A nanobody against a Paraglaciecola antitoxin

The starting design is a 126-residue nanobody that rests all three binding loops, CDR1 to CDR3, against helices and loops of its target, an MbcA/ParS/Xre antitoxin family protein from Paraglaciecola. All structures and outcomes here are computed, and real binding may differ.

Target: MSIDMAPKAIIDYSFTSQSIRKLAADYGISLNKLASIIGCTSTKIYSKPIRLPTGPTQRLLQLSDLMCLATDYFGSVSRTKKWFVEYNLGLDAKPLQLCETVEGIKRVENSILRLAAGMTA

Starting binder: QVQLVESGGGSVQAGGSLRLSCAASGNTFSINAMGWFRQAPGKEREGVAALFRFSDSTYYADSVKGRFTVSLDNAKNTVYLQMNSLKPEDTALYYCAALRRLEYRRNPFSDKYDYWGQGTQVTVSA

Computed backbone of the complex, before any changes:
Amino acid sequence: MSIDMAPKAIIDYSFTSQSIRKLAADYGISLNKLASIIGCTSTKIYSKPIRLPTGPTQRLLQLSDLMCLATDYFGSVSRTKKWFVEYNLGLDAKPLQLCETVEGIKRVENSILRLAAGMTA
Amino acid sequence: QVQLVESGGGSVQAGGSLRLSCAASGNTFSINAMGWFRQAPGKEREGVAALFRFSDSTYYADSVKGRFTVSLDNAKNTVYLQMNSLKPEDTALYYCAALRRLEYRRNPFSDKYDYWGQGTQVTVSA
């Protein structure tokens, strides 16, 4: 138990246009592509440091979880990026394209989990 | 996997300063936050300072506000804890921790961090 005896408050974090630019650079994709993936269609959000809406924020969180899983399996950022942009026969799509929906992110996640288990699509 | 290595611990007299470093290596692609925790003998581990990379937010325990500063060198994937005006009460084993997933809401000092260092001892004598 903390010596302060007070529980720490839950903090709401702000994600802004700068946050999104940093993430797009990390993932190696354009700002426009990341905006499409998270369902944000207003370029004004990206030109000013304003808080990202709840919907796009939740989509971004889902993508982050997927990228963590993927980098664990593929062992490098470079291999992960390559896998996401190449056509995948089992998914009948490029994995990055599927990430534009909540359902598509789940399909991509399941594909990686099957690869990790030694099963192929 | 991410490895965290702390350094910079040691002994110092009250009123002195120390700078702790925590270098992150491995698949650092997904690190959202880095934090400092400490555990004194006979006490529970407590949060000290945390830095959230994508919101550019920092948080401090009330007991260290104004004395400690957390910062990040993105190029080196290294977080620092500058500790000034040290008190005997700051004596503890200091741990670096990293959170890989983005989180919209959290207690910044929750101990649900994904990766932990081995700790570095800080001893402050009167």

Numbering is sequential along each chain, without an antibody scheme. In the binder's CDR1, Asn27 hydrogen-bonds to target Thr71. In CDR2, Phe52 lies against target Tyr13, and Phe54 against target Lys22 and Leu23. In CDR3, Arg100 forms a salt bridge with target Asp72, while residues 104 to 108 follow the target's Ile10 to Tyr13 stretch. This design is the first parent sequence.

What is the predicted effect on binding of changing arginine 105 to leucine and asparagine 107 to tryptophan?

Prediction: Strongly negative. Binder Arg105 lies against target Ile10 and pairs with target Asp12, while Asn107 only grazes that loop. The variant cannot be placed reliably. Losing the salt bridge or adding a bulky ring could each be responsible.

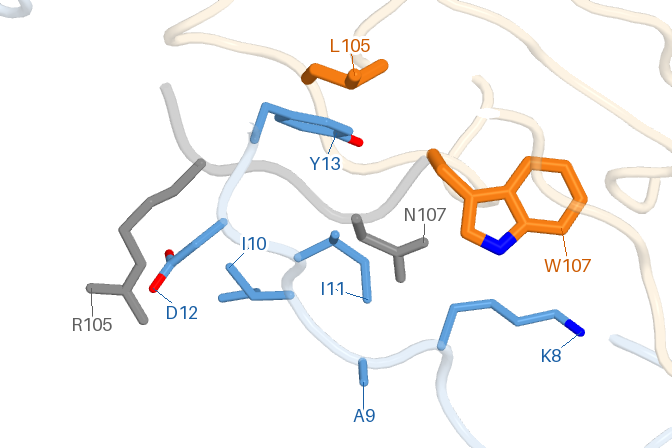
Arginine 105 to leucine and asparagine 107 to tryptophan near target Ile10 and Asp12, with old side chains gray, new ones orange and target residues blue. Only one of the repeated predictions is pictured each time, with dashes for its possible hydrogen bonds; the text follows the consensus of the predictions, so the two can differ.

Judge the variant with serine 55 to arginine and tyrosine 59 to asparagine: does modelled binding drop?

Prediction: Yes, steeply. Both original residues touch target Tyr13, and Tyr59 also covers target Ile11. No dependable pose emerges, perhaps because this nonpolar patch suits neither a long charged chain nor a small amide.

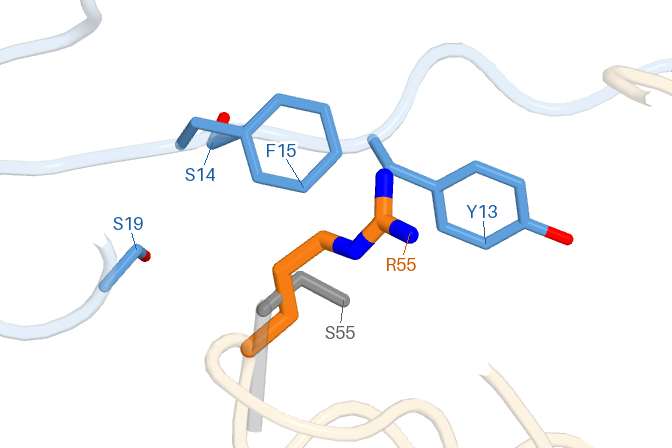
Serine 55 to arginine near target Tyr13, Ser14 and Phe15.

Is tyrosine 59 to lysine with asparagine 107 to valine expected to be better, worse or a tie?

Prediction: Far worse. The binder's placement becomes uncertain. Removing its aromatic ring from target Ile11 and Tyr13 is again a plausible cause, although neither variant changes Tyr59 alone.

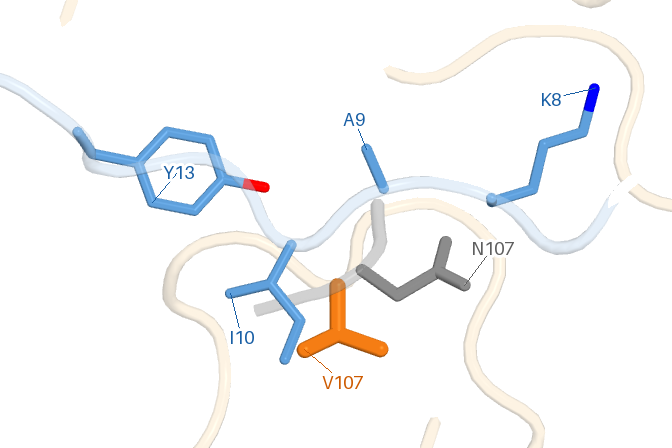
Asparagine 107 to valine near target Ala9 and Ile10.

Plainly, does arginine 106 to glutamate help or harm computed binding?

Prediction: It harms. Binder Arg106 shares a backbone hydrogen bond with target Ile11 and leans on target Tyr13, whereas glutamate merely brushes target Ala9. Hydrogen bonds from binder Asn27 and Arg100 also disappear. The shorter, acidic chain may cover the tyrosine poorly.

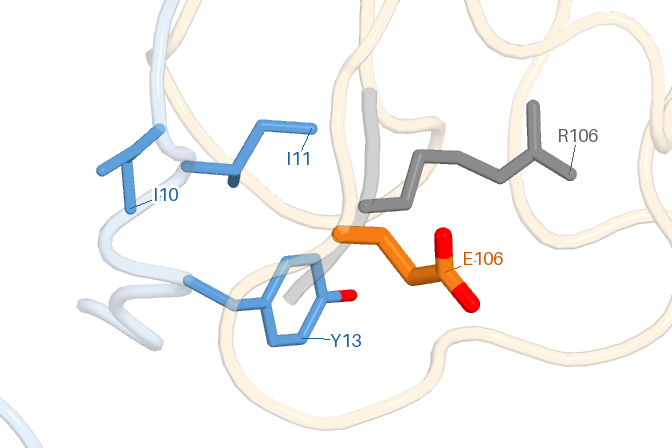
Arginine 106 to glutamate near target Ile10, Ile11 and Tyr13.

Would glutamate 103 to leucine strengthen the binder's predicted grip?

Prediction: Yes, greatly. Binder Glu103 only skims target Tyr13, Phe15 and Leu61, but leucine settles against target Leu61 and Asp65. It probably helps by covering nonpolar surface and removing a negative charge near the aspartate. The binder shifts, bringing its Asn27 against target Gly75 and its Ser30 against target Asp72, while its Phe29 gives up some packing. This variant becomes the parent sequence.

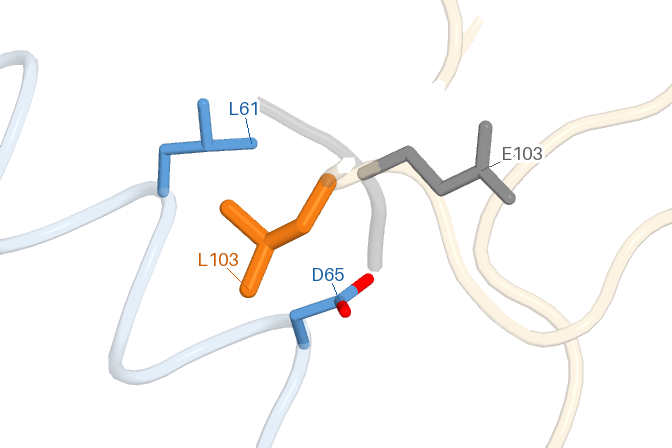
Glutamate 103 to leucine near target Leu61 and Asp65.

What effect is asparagine 27 to aspartate expected to have on binding?

Prediction: Very negative. Binder Asn27 hydrogen-bonds to the backbone of target Thr71, and the variant has no trustworthy pose. Aspartate is similar in shape, but its side chain cannot donate a hydrogen bond, and target Asp72 may repel it.

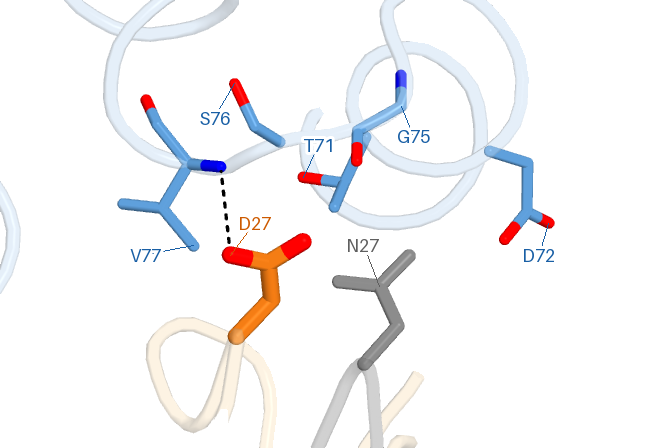
Asparagine 27 to aspartate near target Thr71, Asp72 and Gly75.

Consider serine 30 to glycine: does predicted binding fall?

Prediction: Yes, sharply. Binder Ser30 nestles against target Thr71 and Asp72, and with glycine there the complex is unresolved. Deleting the side chain may both remove that fit and loosen CDR1.

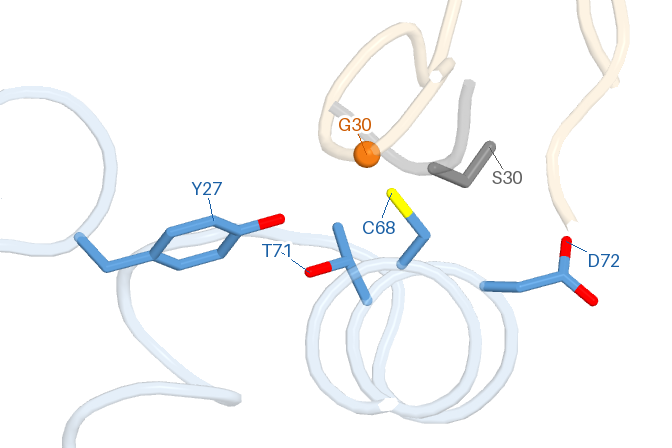
Serine 30 to glycine near target Thr71 and Asp72.

Better, worse or tie: which is predicted for aspartate 56 to tyrosine with serine 57 to asparagine?

Prediction: Much worse. In the parent sequence, Asp56 pairs backbone to backbone with target Ser14, and Ser57 hydrogen-bonds to the target backbone at Asp12 and Ser14. The variant finds no convincing placement. Larger side chains may crowd this close approach, though the mutations cannot be separated.

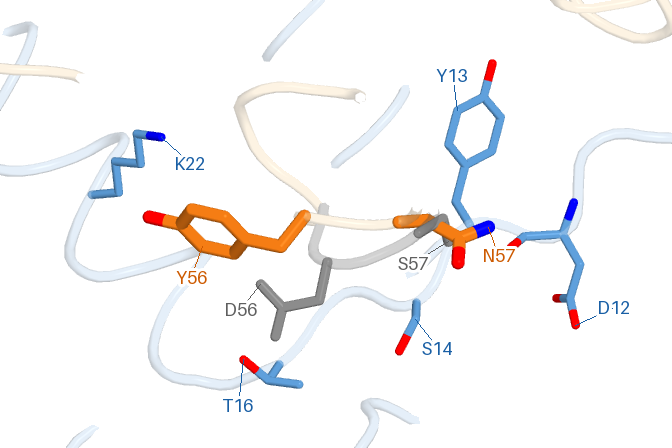
Aspartate 56 to tyrosine and serine 57 to asparagine near target Asp12, Ser14 and Thr16.

Does serine 30 to glycine with isoleucine 31 to leucine help or harm modelled binding?

Prediction: It harms considerably. The binder moves, and its residue 30 trades packing against target Thr71 and Asp72 for faint contact with target Asp26 and Cys68. Binder Ile31 grazes that cysteine, while leucine makes no lasting contact. The glycine, already damaging alone, could explain the result.

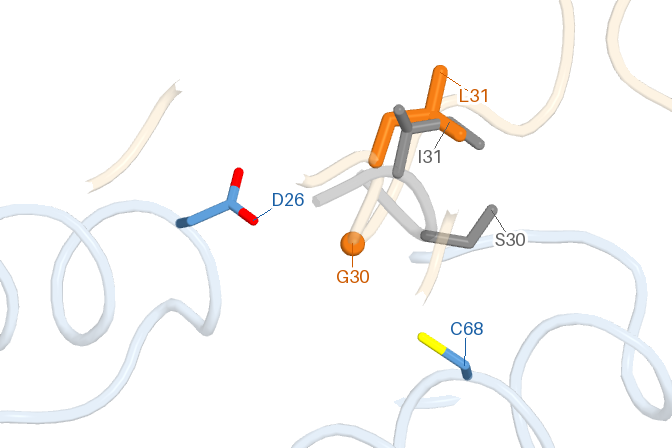
Serine 30 to glycine and isoleucine 31 to leucine near target Asp26 and Cys68.

Would leucine 102 to alanine tighten the computed grip?

Prediction: No, it greatly weakens it. Binder Leu102 touches target Tyr13 and Leu61, and its backbone hydrogen-bonds to target Asp65. Alanine holds none of these contacts, and in the altered pose binder Tyr59 and Pro108 leave target Ile11. Leucine's bulk seems to bridge the target's loop and helix.

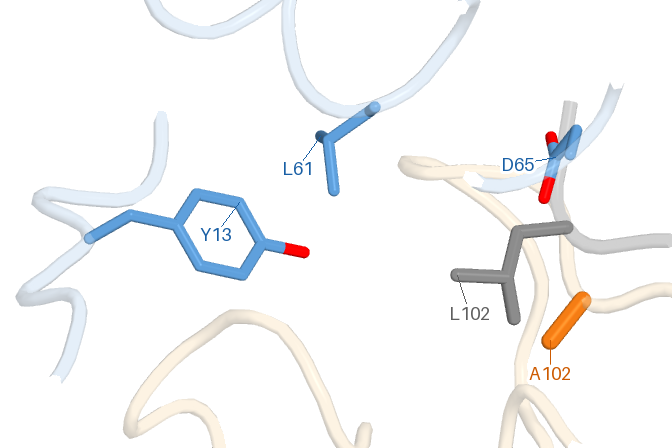
Leucine 102 to alanine near target Tyr13, Leu61 and Asp65.

What is the modelled effect of serine 30 to alanine with leucine 103 to isoleucine?

Prediction: Strongly negative. The pose changes, leaving binder Ala30 with only a light touch on target Cys68, and Ile103 against target Phe15 instead of Leu61 and Asp65. The missing hydroxyl, the branch nearer the backbone, or both may spoil the fit.

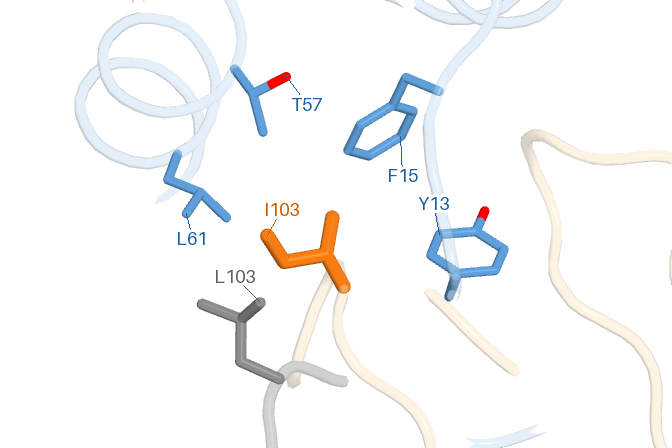
Leucine 103 to isoleucine near target Phe15 and Leu61.

Judge serine 55 to isoleucine with phenylalanine 109 to serine: does expected binding drop?

Prediction: Yes, a long way. Binder Ser55 hydrogen-bonds to the backbone of target Ser14. Isoleucine, lacking a hydroxyl, lies against target Phe15, Leu60 and Ser64, and the repositioned binder loses its Asn27 bond to target Thr71. Binder residue 109 hardly meets the target in either form, but phenylalanine might support CDR3, so either mutation could matter.

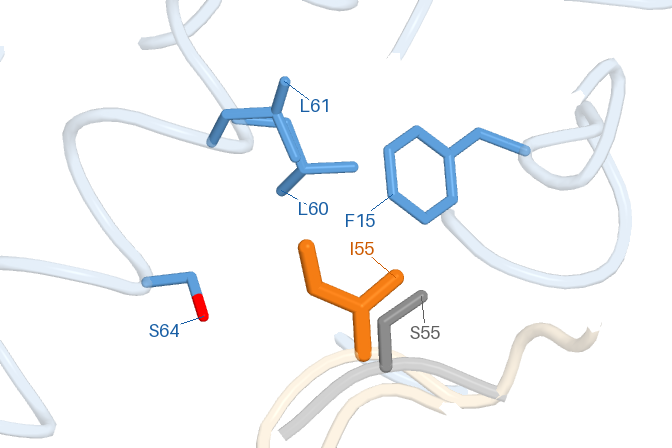
Serine 55 to isoleucine near target Phe15, Leu60 and Ser64.

Is isoleucine 31 to tyrosine predicted to be better, worse or a tie?

Prediction: Worse. Both side chains only brush target Cys68. Binder Asn32 and Tyr115 gain hydrogen bonds, while binder Arg101 loses its packing against target Leu69. These contacts do not clearly explain the decline.

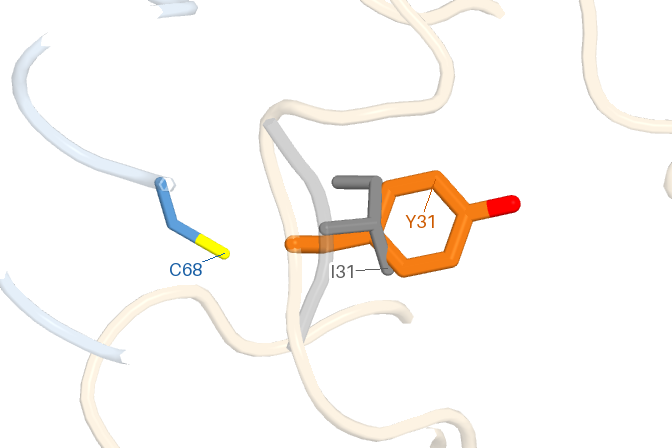
Isoleucine 31 to tyrosine near target Cys68.

Does asparagine 32 to arginine with proline 108 to isoleucine help or harm predicted binding?

Prediction: It harms badly. Binder Asn32 hydrogen-bonds to target Asp65 and touches target Cys68, while Pro108 rests on target Ile11. No reliable arrangement is found for the variant. Arginine may be too long despite its complementary charge, or CDR3 may need proline's rigidity.

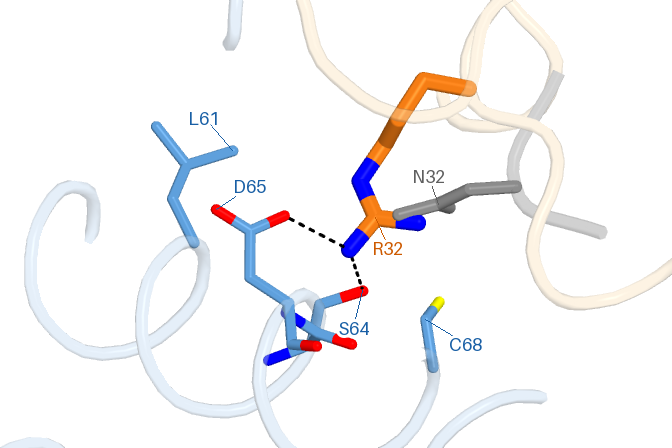
Asparagine 32 to arginine near target Ser64, Asp65 and Cys68.

Would phenylalanine 54 to tryptophan with serine 110 to aspartate strengthen the modelled grip?

Prediction: Yes, it strengthens it. Binder Trp54 keeps phenylalanine's backbone bond to target Ser19 and its packing against target Lys22, Leu23 and Ser64. The larger ring also reaches target Tyr27 and Cys68, and a hydrogen bond forms with target Asp26, which loses its salt bridge to binder Arg53. Binder residue 110 has no stable contact before or after, so tryptophan is the likelier cause, though it is not tested alone. Both mutations are kept.

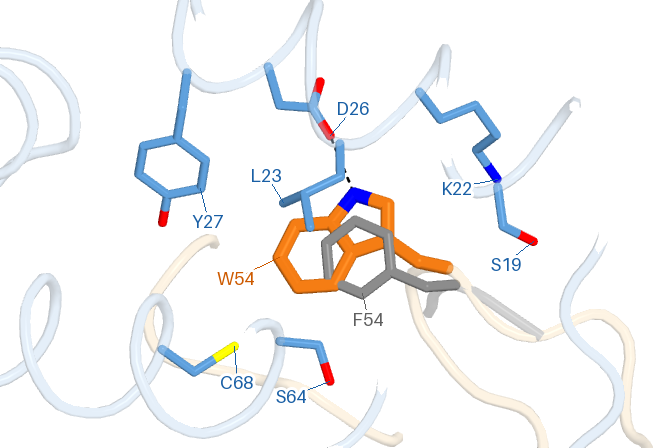
Phenylalanine 54 to tryptophan near target Leu23, Asp26, Tyr27 and Cys68.

The best design combines glutamate 103 to leucine, phenylalanine 54 to tryptophan and serine 110 to aspartate. It is predicted to bind far better than the start, with a confidently modelled interface.

Final binder: QVQLVESGGGSVQAGGSLRLSCAASGNTFSINAMGWFRQAPGKEREGVAALFRWSDSTYYADSVKGRFTVSLDNAKNTVYLQMNSLKPEDTALYYCAALRRLLYRRNPFDDKYDYWGQGTQVTVSA

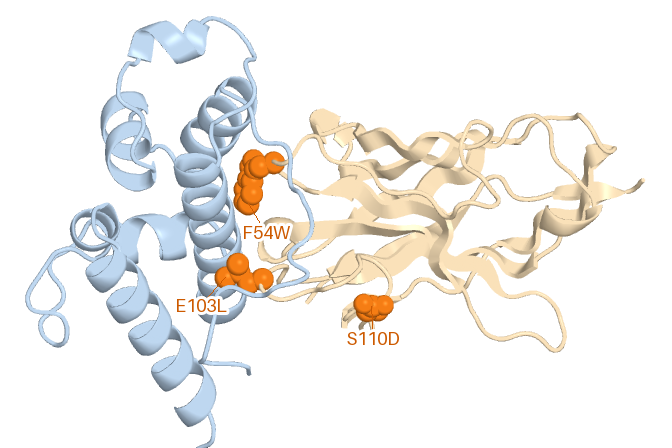
The final complex, with the target pale blue, the binder pale orange and the mutated side chains as orange spheres.

Against this target, the predictions favor leucines at binder positions 102 and 103, covering target Leu61 beside Asp65. They probably also favor a large aromatic hydrogen-bond donor at 54, facing target Leu23 and Asp26. Around these, they favor compact polar binder residues: Asn27 and Ser30 by target Thr71 and Asp72 and, on evidence from paired mutations only, Asn32 by target Asp65 and Ser55 to Ser57 along target Ser14. They disfavor acidic side chains at binder positions 27, 103 and, in the starting pose, 106, as well as glycine at 30, tyrosine at 31, alanine at 102 and probably extra bulk where CDR2 meets the target's backbone.